# Designing a minibinder against a bacterial PD(D/E)XK endonuclease

The target is a bacterial PD(D/E)XK endonuclease domain-containing protein, and the sequence used here may be just one domain of it. The binding site spans several helices, nearby loops and the edge of a β-sheet.

Target sequence: MLTLRHFRKIEKEIKGLKKCQSIYSRKKNALCYKLSKMGTQHRANAIERMIRDYLITMGNRVDYFGGNHSYDMVVNGKKVEVKSSLAQPISGKKYRYRFQNIKSGYFHEIILVFVTPKGIKIKRMNKNRLENQIRYAKCYSNGKTLELKELAA

The starting binder has 88 residues and meets the site with one strand and three helices.

Starting sequence: SDNNYEIFVNPDENPFDSLLRHLKELRKVFQKLQRADPGSKRARRLRRQIRNIVRAMLFQIVIMVTEGIISVADGNSLADQLRPFLAL

Predicted complex (target, then binder):
């Protein structure tokens, strides 16, 4: 059973790890910078593996099919698609994101990954939520494109 | 639904301080949940807040392991202690 003692144990562990790492620097090797410098396919593969690891860390059973067709994975028996986009600066203090080739009939859930200079955002949606969001999206021969514009954080 | 969520990790914050800040908030929400009527709308909202805080923490841990800031073993130890909060 979870109790307030769990919080003290976790806090102590994080503080101990912080002391061990205090002498290292994270300048210019930040994950978002490294991702921005990768080629498109290399970056997509790296992000899909990171999402796989995240889902495993959350306690899911993940079957990963990298290297064949698409980077589909099966998470607790459900097909999950991962799509990523780099933030593209547009006028003002806004970013545009584009998630292309969405074929909602091929999966049960989607994870959209937003790579920004300030961090990484994940938006996870089941099929019904996705279909409502892309109902009015432009349809191209290879699937729908979801375009989003957000203020830069 | 539980699978409809959004989280964000800000790398401009020290990752250990980010984890400590999220842990402090998680404790506050957990204490509120302990006082809420079981089955109430408030209890359901508090459980959703707990899940989102833990999701952000677990994603931060994955990033820290990927970046070599902490070892896989240390990441797993933290994750094992946090994961049960997803099932409240």
């Amino acid at each position: 059973m979870l109790t307030l003692r769990h919080f003290r144990k976790i806090e102590k562990e994080i503080k101990g790890l912080k002391k061990c790492q205090s002498i290292y620097s994270r300048k210019k090797n930040a994950l978002c910078y490294k991702l921005s410098k990768m080629g498109t396919q290399h970056r997509a593969n790296a992000i899909e593996r990171m999402i796989r690891d995240y889902l495993i860390t959350m306690g899911n059973r993940v079957d990963y099919f990298g290297g064949n067709h698409s980077y589909d994975m099966v998470v607790n028996g459900k097909k999950v698609e991962v799509k990523s986009s780099l933030a593209q600066p547009i006028s003002g203090k806004k970013y545009r994101y584009r998630f292309q080739n969405i074929k909602s009939g091929y999966f049960h859930e989607i994870i959209l990954v937003f790579v920004t200079p300030k961090g990484i955002k994940i938006k996870r949606m089941n099929k019904n939520r996705l279909e409502n969001q892309i109902r009015y999206a432009k349809c191209y021969s290879n699937g729908k494109t979801l375009e989003l514009k957000e203020l830069a954080a | 639904s539980d699978n409809n969520y959004e989280i964000f990790v800000n790398p401009d914050e020290n990752p250990f301080d980010s984890l400590l800040r999220h842990l402090k908030e998680l404790r506050k929400v957990f204490q509120k949940l302990q006082r809420a009527d079981p089955g109430s709308k408030r209890a359901r909202r508090l459980r959703r807040q707990i899940r989102n805080i833990v999701r952000a923490m677990l994603f931060q841990i994955v990033i820290m392991v990927t970046e070599g800031i902490i070892s896989v073993a240390d990441g797993n130890s933290l994750a094992d202690q946090l994961r049960p909060f997803l099932a409240l």

All complexes here are modeled, and the binding outcomes drawn from them are predictions, not measurements. Each variant is compared with the parent sequence, meaning the best design up to that point. Mutations are always in the binder, and target residues are identified as such.

## The N-terminal loop and the helices

The first variant combines N4Q, in the loop before the strand, with L26I in helix 1. The pair is predicted to weaken binding. Asn4 hydrogen-bonds to the backbone of target Asn126 and rests against target Arg129. The longer Gln4 trades these contacts for a hydrogen bond to that arginine. Ile26 still meets target Phe7, but contacts with target Leu2, Leu4 and Lys9 shift or disappear elsewhere. Either mutation could be responsible, and neither is kept.

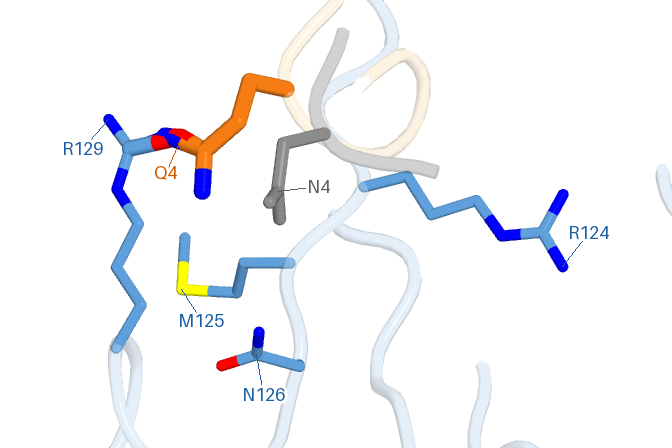
N4Q, with the old side chain in gray, the new one in orange, and target Arg124, Met125, Asn126 and Arg129 in blue. Here and below, any dashes link polar atoms that lie close in one sampled model; the text counts only contacts that most of the models share.

With N3S in the same loop and Q81H in helix 3, predicted affinity is about the same. Asn3 hydrogen-bonds to target Glu109, whereas Ser3 pairs its backbone with that of target Asn126. His81 preserves the glutamine's hydrogen bond to target Glu13 and its packing against target Ile10, but leaves target Lys9. The polar contacts may roughly balance, and the parent sequence stays.

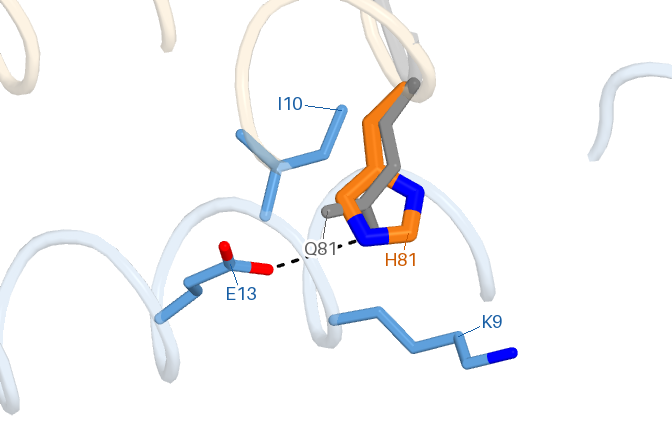
Q81H beside target Lys9, Ile10 and Glu13.

## The strand and its neighbors

F8M in the strand and I70T in the loop after helix 2 make little difference to predicted binding. Phe8 lies across target residues Lys118 through Lys121, of which the slimmer methionine reaches only Gly119 and Lys121. Ile70 merely grazes target Leu17, and Thr70 has no lasting target contact. The aromatic ring at position 8 appears dispensable, but the pair is not adopted.

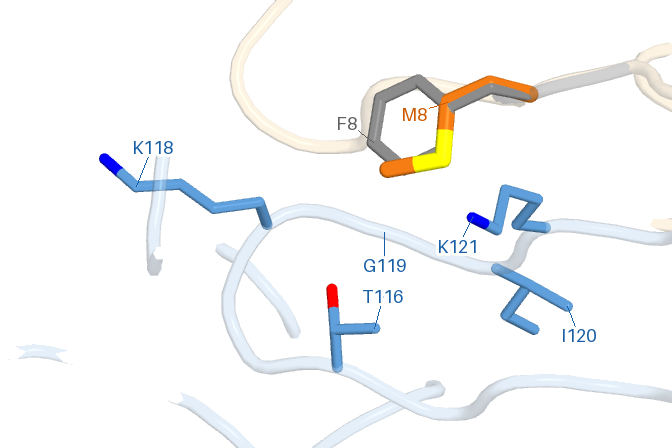
F8M with target Thr116, Lys118, Gly119, Ile120 and Lys121.

A variant carrying Y5I in the strand and V62L in helix 2 is far less likely to bind, by the model, and is dropped. In the parent sequence, Tyr5 hydrogen-bonds to target Tyr54 and Arg124, while Val62 sits against target Asp53, Tyr54 and Thr57. The variant cannot be placed reliably on the target, so its contacts are unknown. Isoleucine lacks tyrosine's hydroxyl and leucine may crowd the valine's space, but both explanations are inferences.

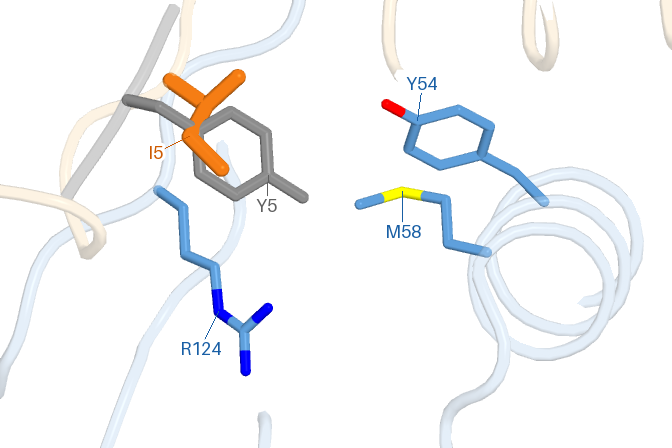
Y5I near target Tyr54, Met58 and Arg124.

Pairing V9L in the strand with R55W in helix 2 is predicted to impair binding severely. Val9 makes a backbone hydrogen bond with target Ile120, and Arg55 leans on target Met58. Again the model finds no trustworthy arrangement of the complex. Added bulk at either position might disturb the fit, and both mutations are discarded.

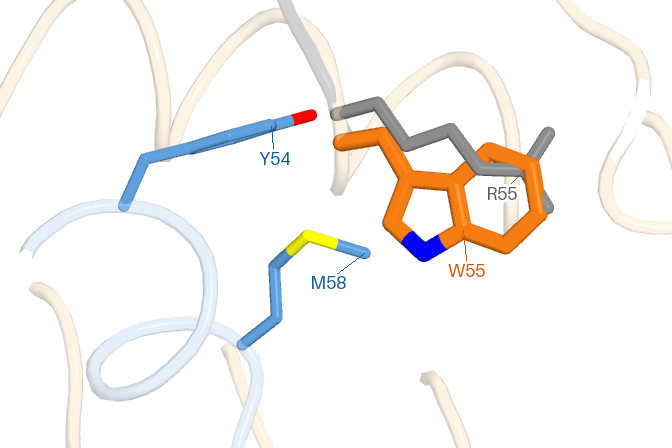
R55W next to target Tyr54 and Met58.

## The helical face and flanking positions

On its own, D74E in helix 3 leaves predicted affinity essentially unchanged. Both acidic side chains touch target Leu17, so the extra methylene seems to add little. A hydrogen bond appears between binder Asp12 and target Asn29 without evident benefit, and Asp74 is retained.

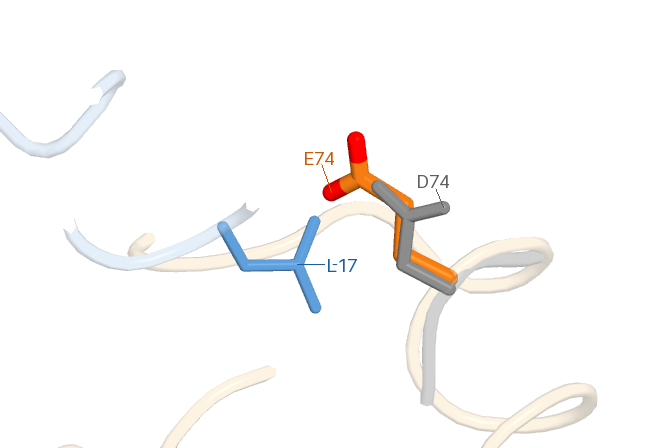
D74E alongside target Leu17.

N4Q returns together with F16P in helix 1, and the combination is predicted to strengthen binding greatly. Gln4 now lies against target Met125 in place of the asparagine's contacts. Pro16 keeps the phenylalanine's contacts with target Leu17, Lys18 and Gln21 but no longer reaches target Ile14. The contacts do not explain so large a gain. Proline often suits the start of a helix and may steady this one, though F16P is never tested alone. Both mutations enter the parent sequence.

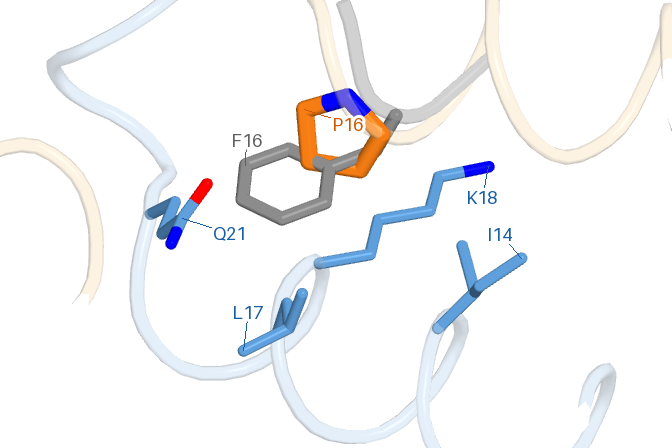
F16P among target Ile14, Leu17, Lys18 and Gln21.

Two mutations in helix 3, Q81E and L86E, are together expected to hurt. Glu81 gains a salt bridge to target Lys9 and hydrogen bonds to target His6, but puts a negative charge near target Glu13, formerly a hydrogen-bond partner. Glu86 largely loses the leucine's packing against target Met58. Charge repulsion and lost hydrophobic contact are both plausible costs, and the pair is rejected.

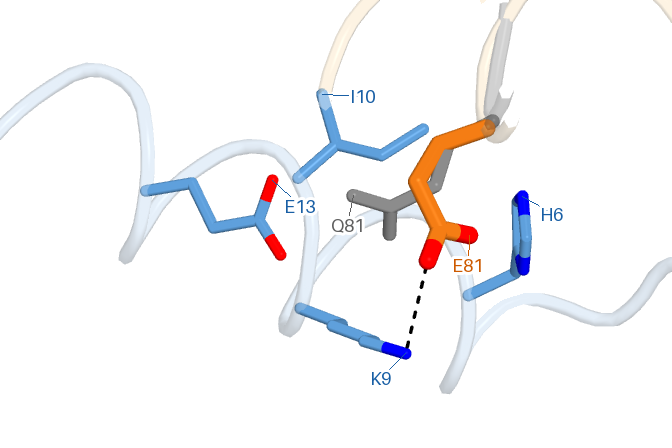
Q81E with target His6, Lys9, Ile10 and Glu13.

Next come H22R in helix 1 and L88V at the C-terminus, for which predicted affinity is higher. Neither histidine nor arginine at position 22 holds a target contact, and the shorter Val88 only brushes target Leu2, which Leu88 packs against. Binder Gln4 gains a hydrogen bond to the backbone of target Asn126. The mutated residues' own contacts offer no explanation, so the effect may be indirect. Both are carried forward.

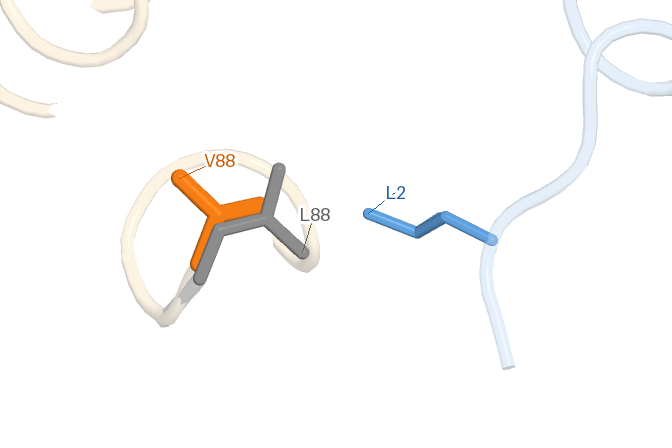
L88V beside target Leu2.

L58R in helix 2 and F85L in helix 3 are predicted to weaken binding sharply. Arg58 stays against target Thr57 and Met58 and adds a hydrogen bond to that threonine's backbone, while binder Arg83 loses its hold on both residues. Leu85 meets target Leu2 and Phe7 as Phe85 does, but with a smaller side chain. The new arginine may displace Arg83, or leucine may fill the hydrophobic patch less well. The parent sequence stands.

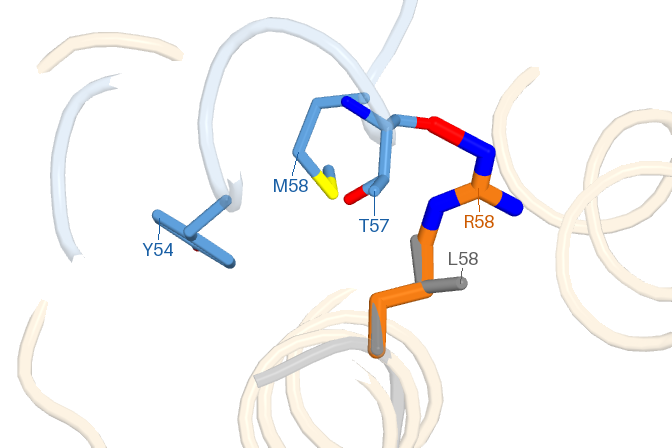
L58R near target Tyr54, Thr57 and Met58.

## Around the sheet edge and adjoining helices

Combining Y5G in the strand with L78N in helix 3 gives a much lower predicted affinity. Gly5 loses the tyrosine's hydrogen bonds to target Tyr54 and Arg124, including the backbone pairing, and binder Asn3 and Gln4 lose hydrogen bonds too. Glycine's flexibility may loosen this whole end of the strand. Meanwhile, polar Asn78 only skims target Glu13 and Ile14, where leucine packs. The two effects cannot be separated, and neither mutation is kept.

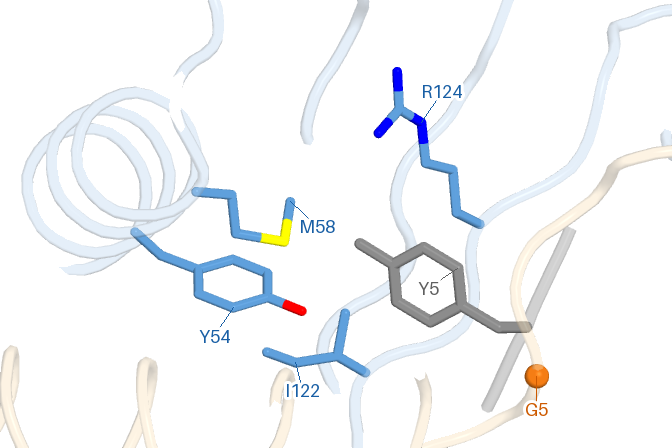
Y5G with target Tyr54, Met58, Ile122 and Arg124.

P11L, a single mutation in the loop after the strand, is predicted to improve binding. Pro11 rests on target Leu31, Cys32 and Gly119. Leu11 packs against target Asn29, Leu31, Gly119 and Ile120, and forms backbone hydrogen bonds with target Asn29 and Lys118. Unlike proline, leucine has a backbone NH to donate, which probably helps extend the pairing beyond the strand while its side chain covers hydrophobic surface. Leu11 joins the parent sequence.

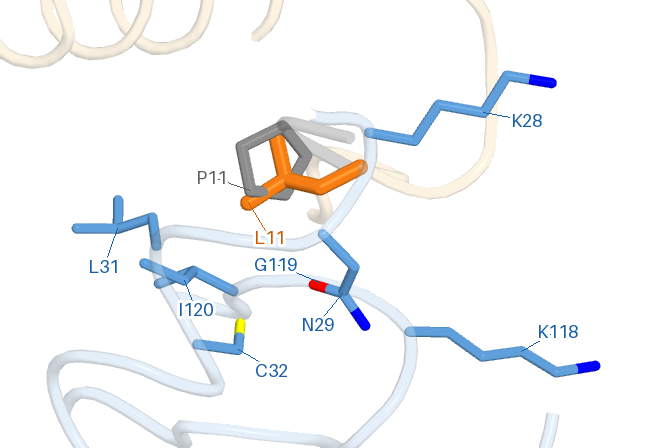
P11L among target Asn29, Leu31, Cys32, Lys118, Gly119 and Ile120.

R55W in helix 2, this time with I70M in the following loop, makes the design less likely to bind, by the model. Trp55 retains a hydrogen bond from its backbone to target Tyr54 and adds contact with target Met58, which binder Leu86 loses. Met70 touches target Leu17 as Ile70 now does. Elsewhere, binder Asn3 loses its hydrogen bond to target Glu109, and binder Glu6 approaches the like-charged target Glu150. Both Trp55 variants fare poorly, hinting that its bulk is unwelcome, although each includes another mutation. The pair is set aside.

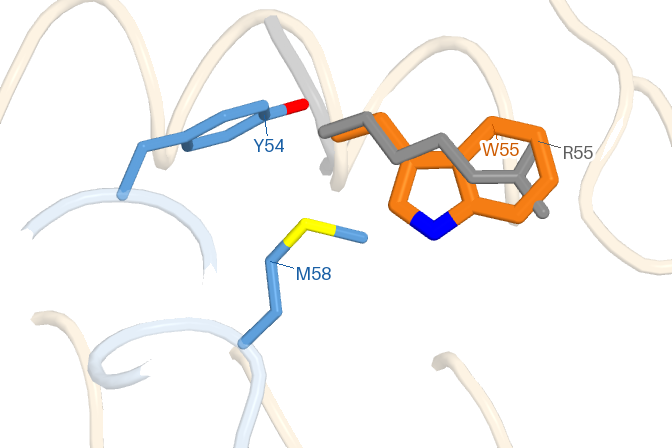
R55W beside target Tyr54 and Met58.

## Acidic and aromatic side chains across the interface

Repeated in the current parent sequence, D74E is expected neither to help nor to hurt. This helix 3 position again contacts target Leu17 with either side chain, and no other contacts change. Asp74 stays.

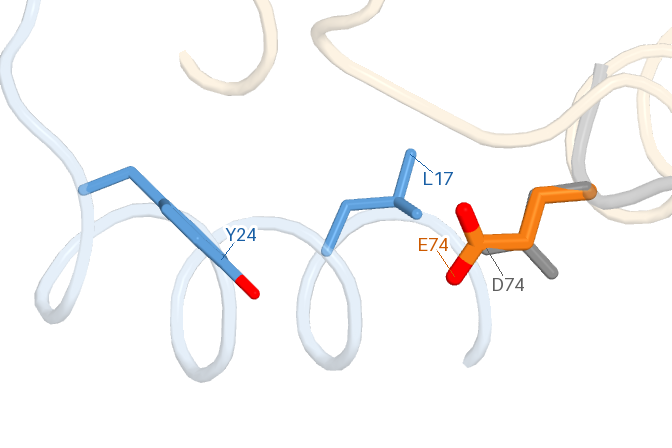
D74E with target Leu17 and Tyr24.

E6D in the strand and F59L in helix 2 leave predicted binding about level. Asp6 preserves the salt bridge to target Lys121. Phe59 reaches target Met50, Ile51, Tyr54, Ile120 and Ile122, of which Leu59 keeps only Tyr54 and Ile122. Neighbors may compensate, since binder Leu58 picks up target Tyr54 and binder Ile63 picks up target Ile120. The mutations are not adopted.

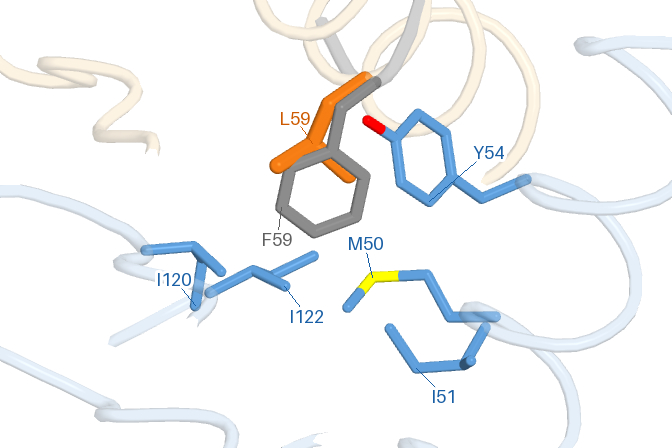
F59L among target Met50, Ile51, Tyr54, Ile120 and Ile122.

For F30Y in helix 1 with Q81E in helix 3, the model predicts no clear change in binding, so the parent sequence is retained. Tyr30 remains on target Phe7 but leaves target Leu2. Glu81 again bonds to target His6 and Lys9 while sitting close to target Glu13. Its tolerance here suggests that L86E is the costlier half of the earlier pair, although the partner mutation and parent sequence differ.

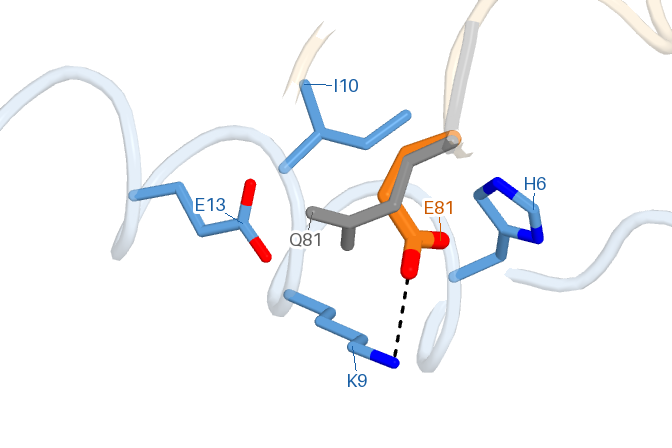
Q81E near target His6, Lys9, Ile10 and Glu13.

## The whole interface

The best design carries N4Q, P11L, F16P, H22R and L88V. It is far more likely to bind than the starting sequence, by the model, and its interface is predicted with confidence.

Final sequence: SDNQYEIFVNLDENPPDSLLRRLKELRKVFQKLQRADPGSKRARRLRRQIRNIVRAMLFQIVIMVTEGIISVADGNSLADQLRPFLAV

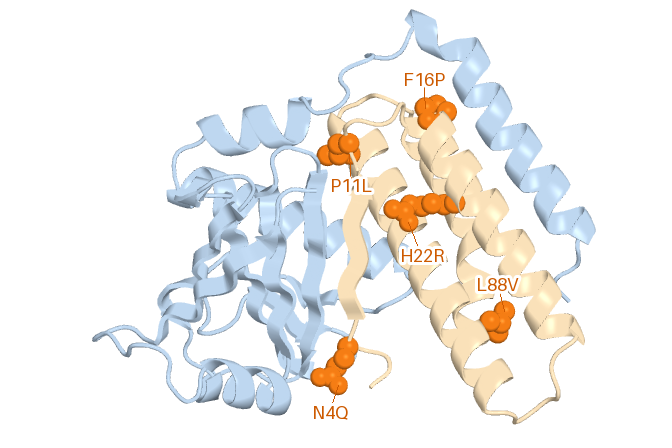
The final complex, with the target in pale blue, the binder in pale orange and the side chains that differ from the start as orange spheres.

The predictions favor a binder that extends the target's sheet, with the backbones of Tyr5, Ile7 and Val9 paired to target Arg124, Ile122 and Ile120. They favor keeping the hydrogen-bonding tyrosine at position 5, while either acidic residue at position 6 can reach target Lys121. Leucine in place of proline at position 11 adds backbone bonds and packing, and is the only gain traced to a single mutation.

On the helices, the favored design is largely hydrophobic. Binder Leu23, Leu26, Phe30 and Phe85 surround target Phe7, and binder Leu19, Leu20 and Leu78 cover target Ile14. Binder Phe59 and Val62 meet target Tyr54, while binder Leu58, Arg83 and Leu86 gather around target Met58. Proline at position 16 accompanies the largest predicted gain. Position 81 accepts several polar side chains, and positions 8 and 59 appear to tolerate nonaromatic hydrophobic ones.

With the caution that these mutations are tested only in pairs, the predictions argue against replacing Tyr5, enlarging positions 9, 55 or 62, shrinking Phe85, or putting charged or polar residues in place of the leucines at 58, 78 and 86.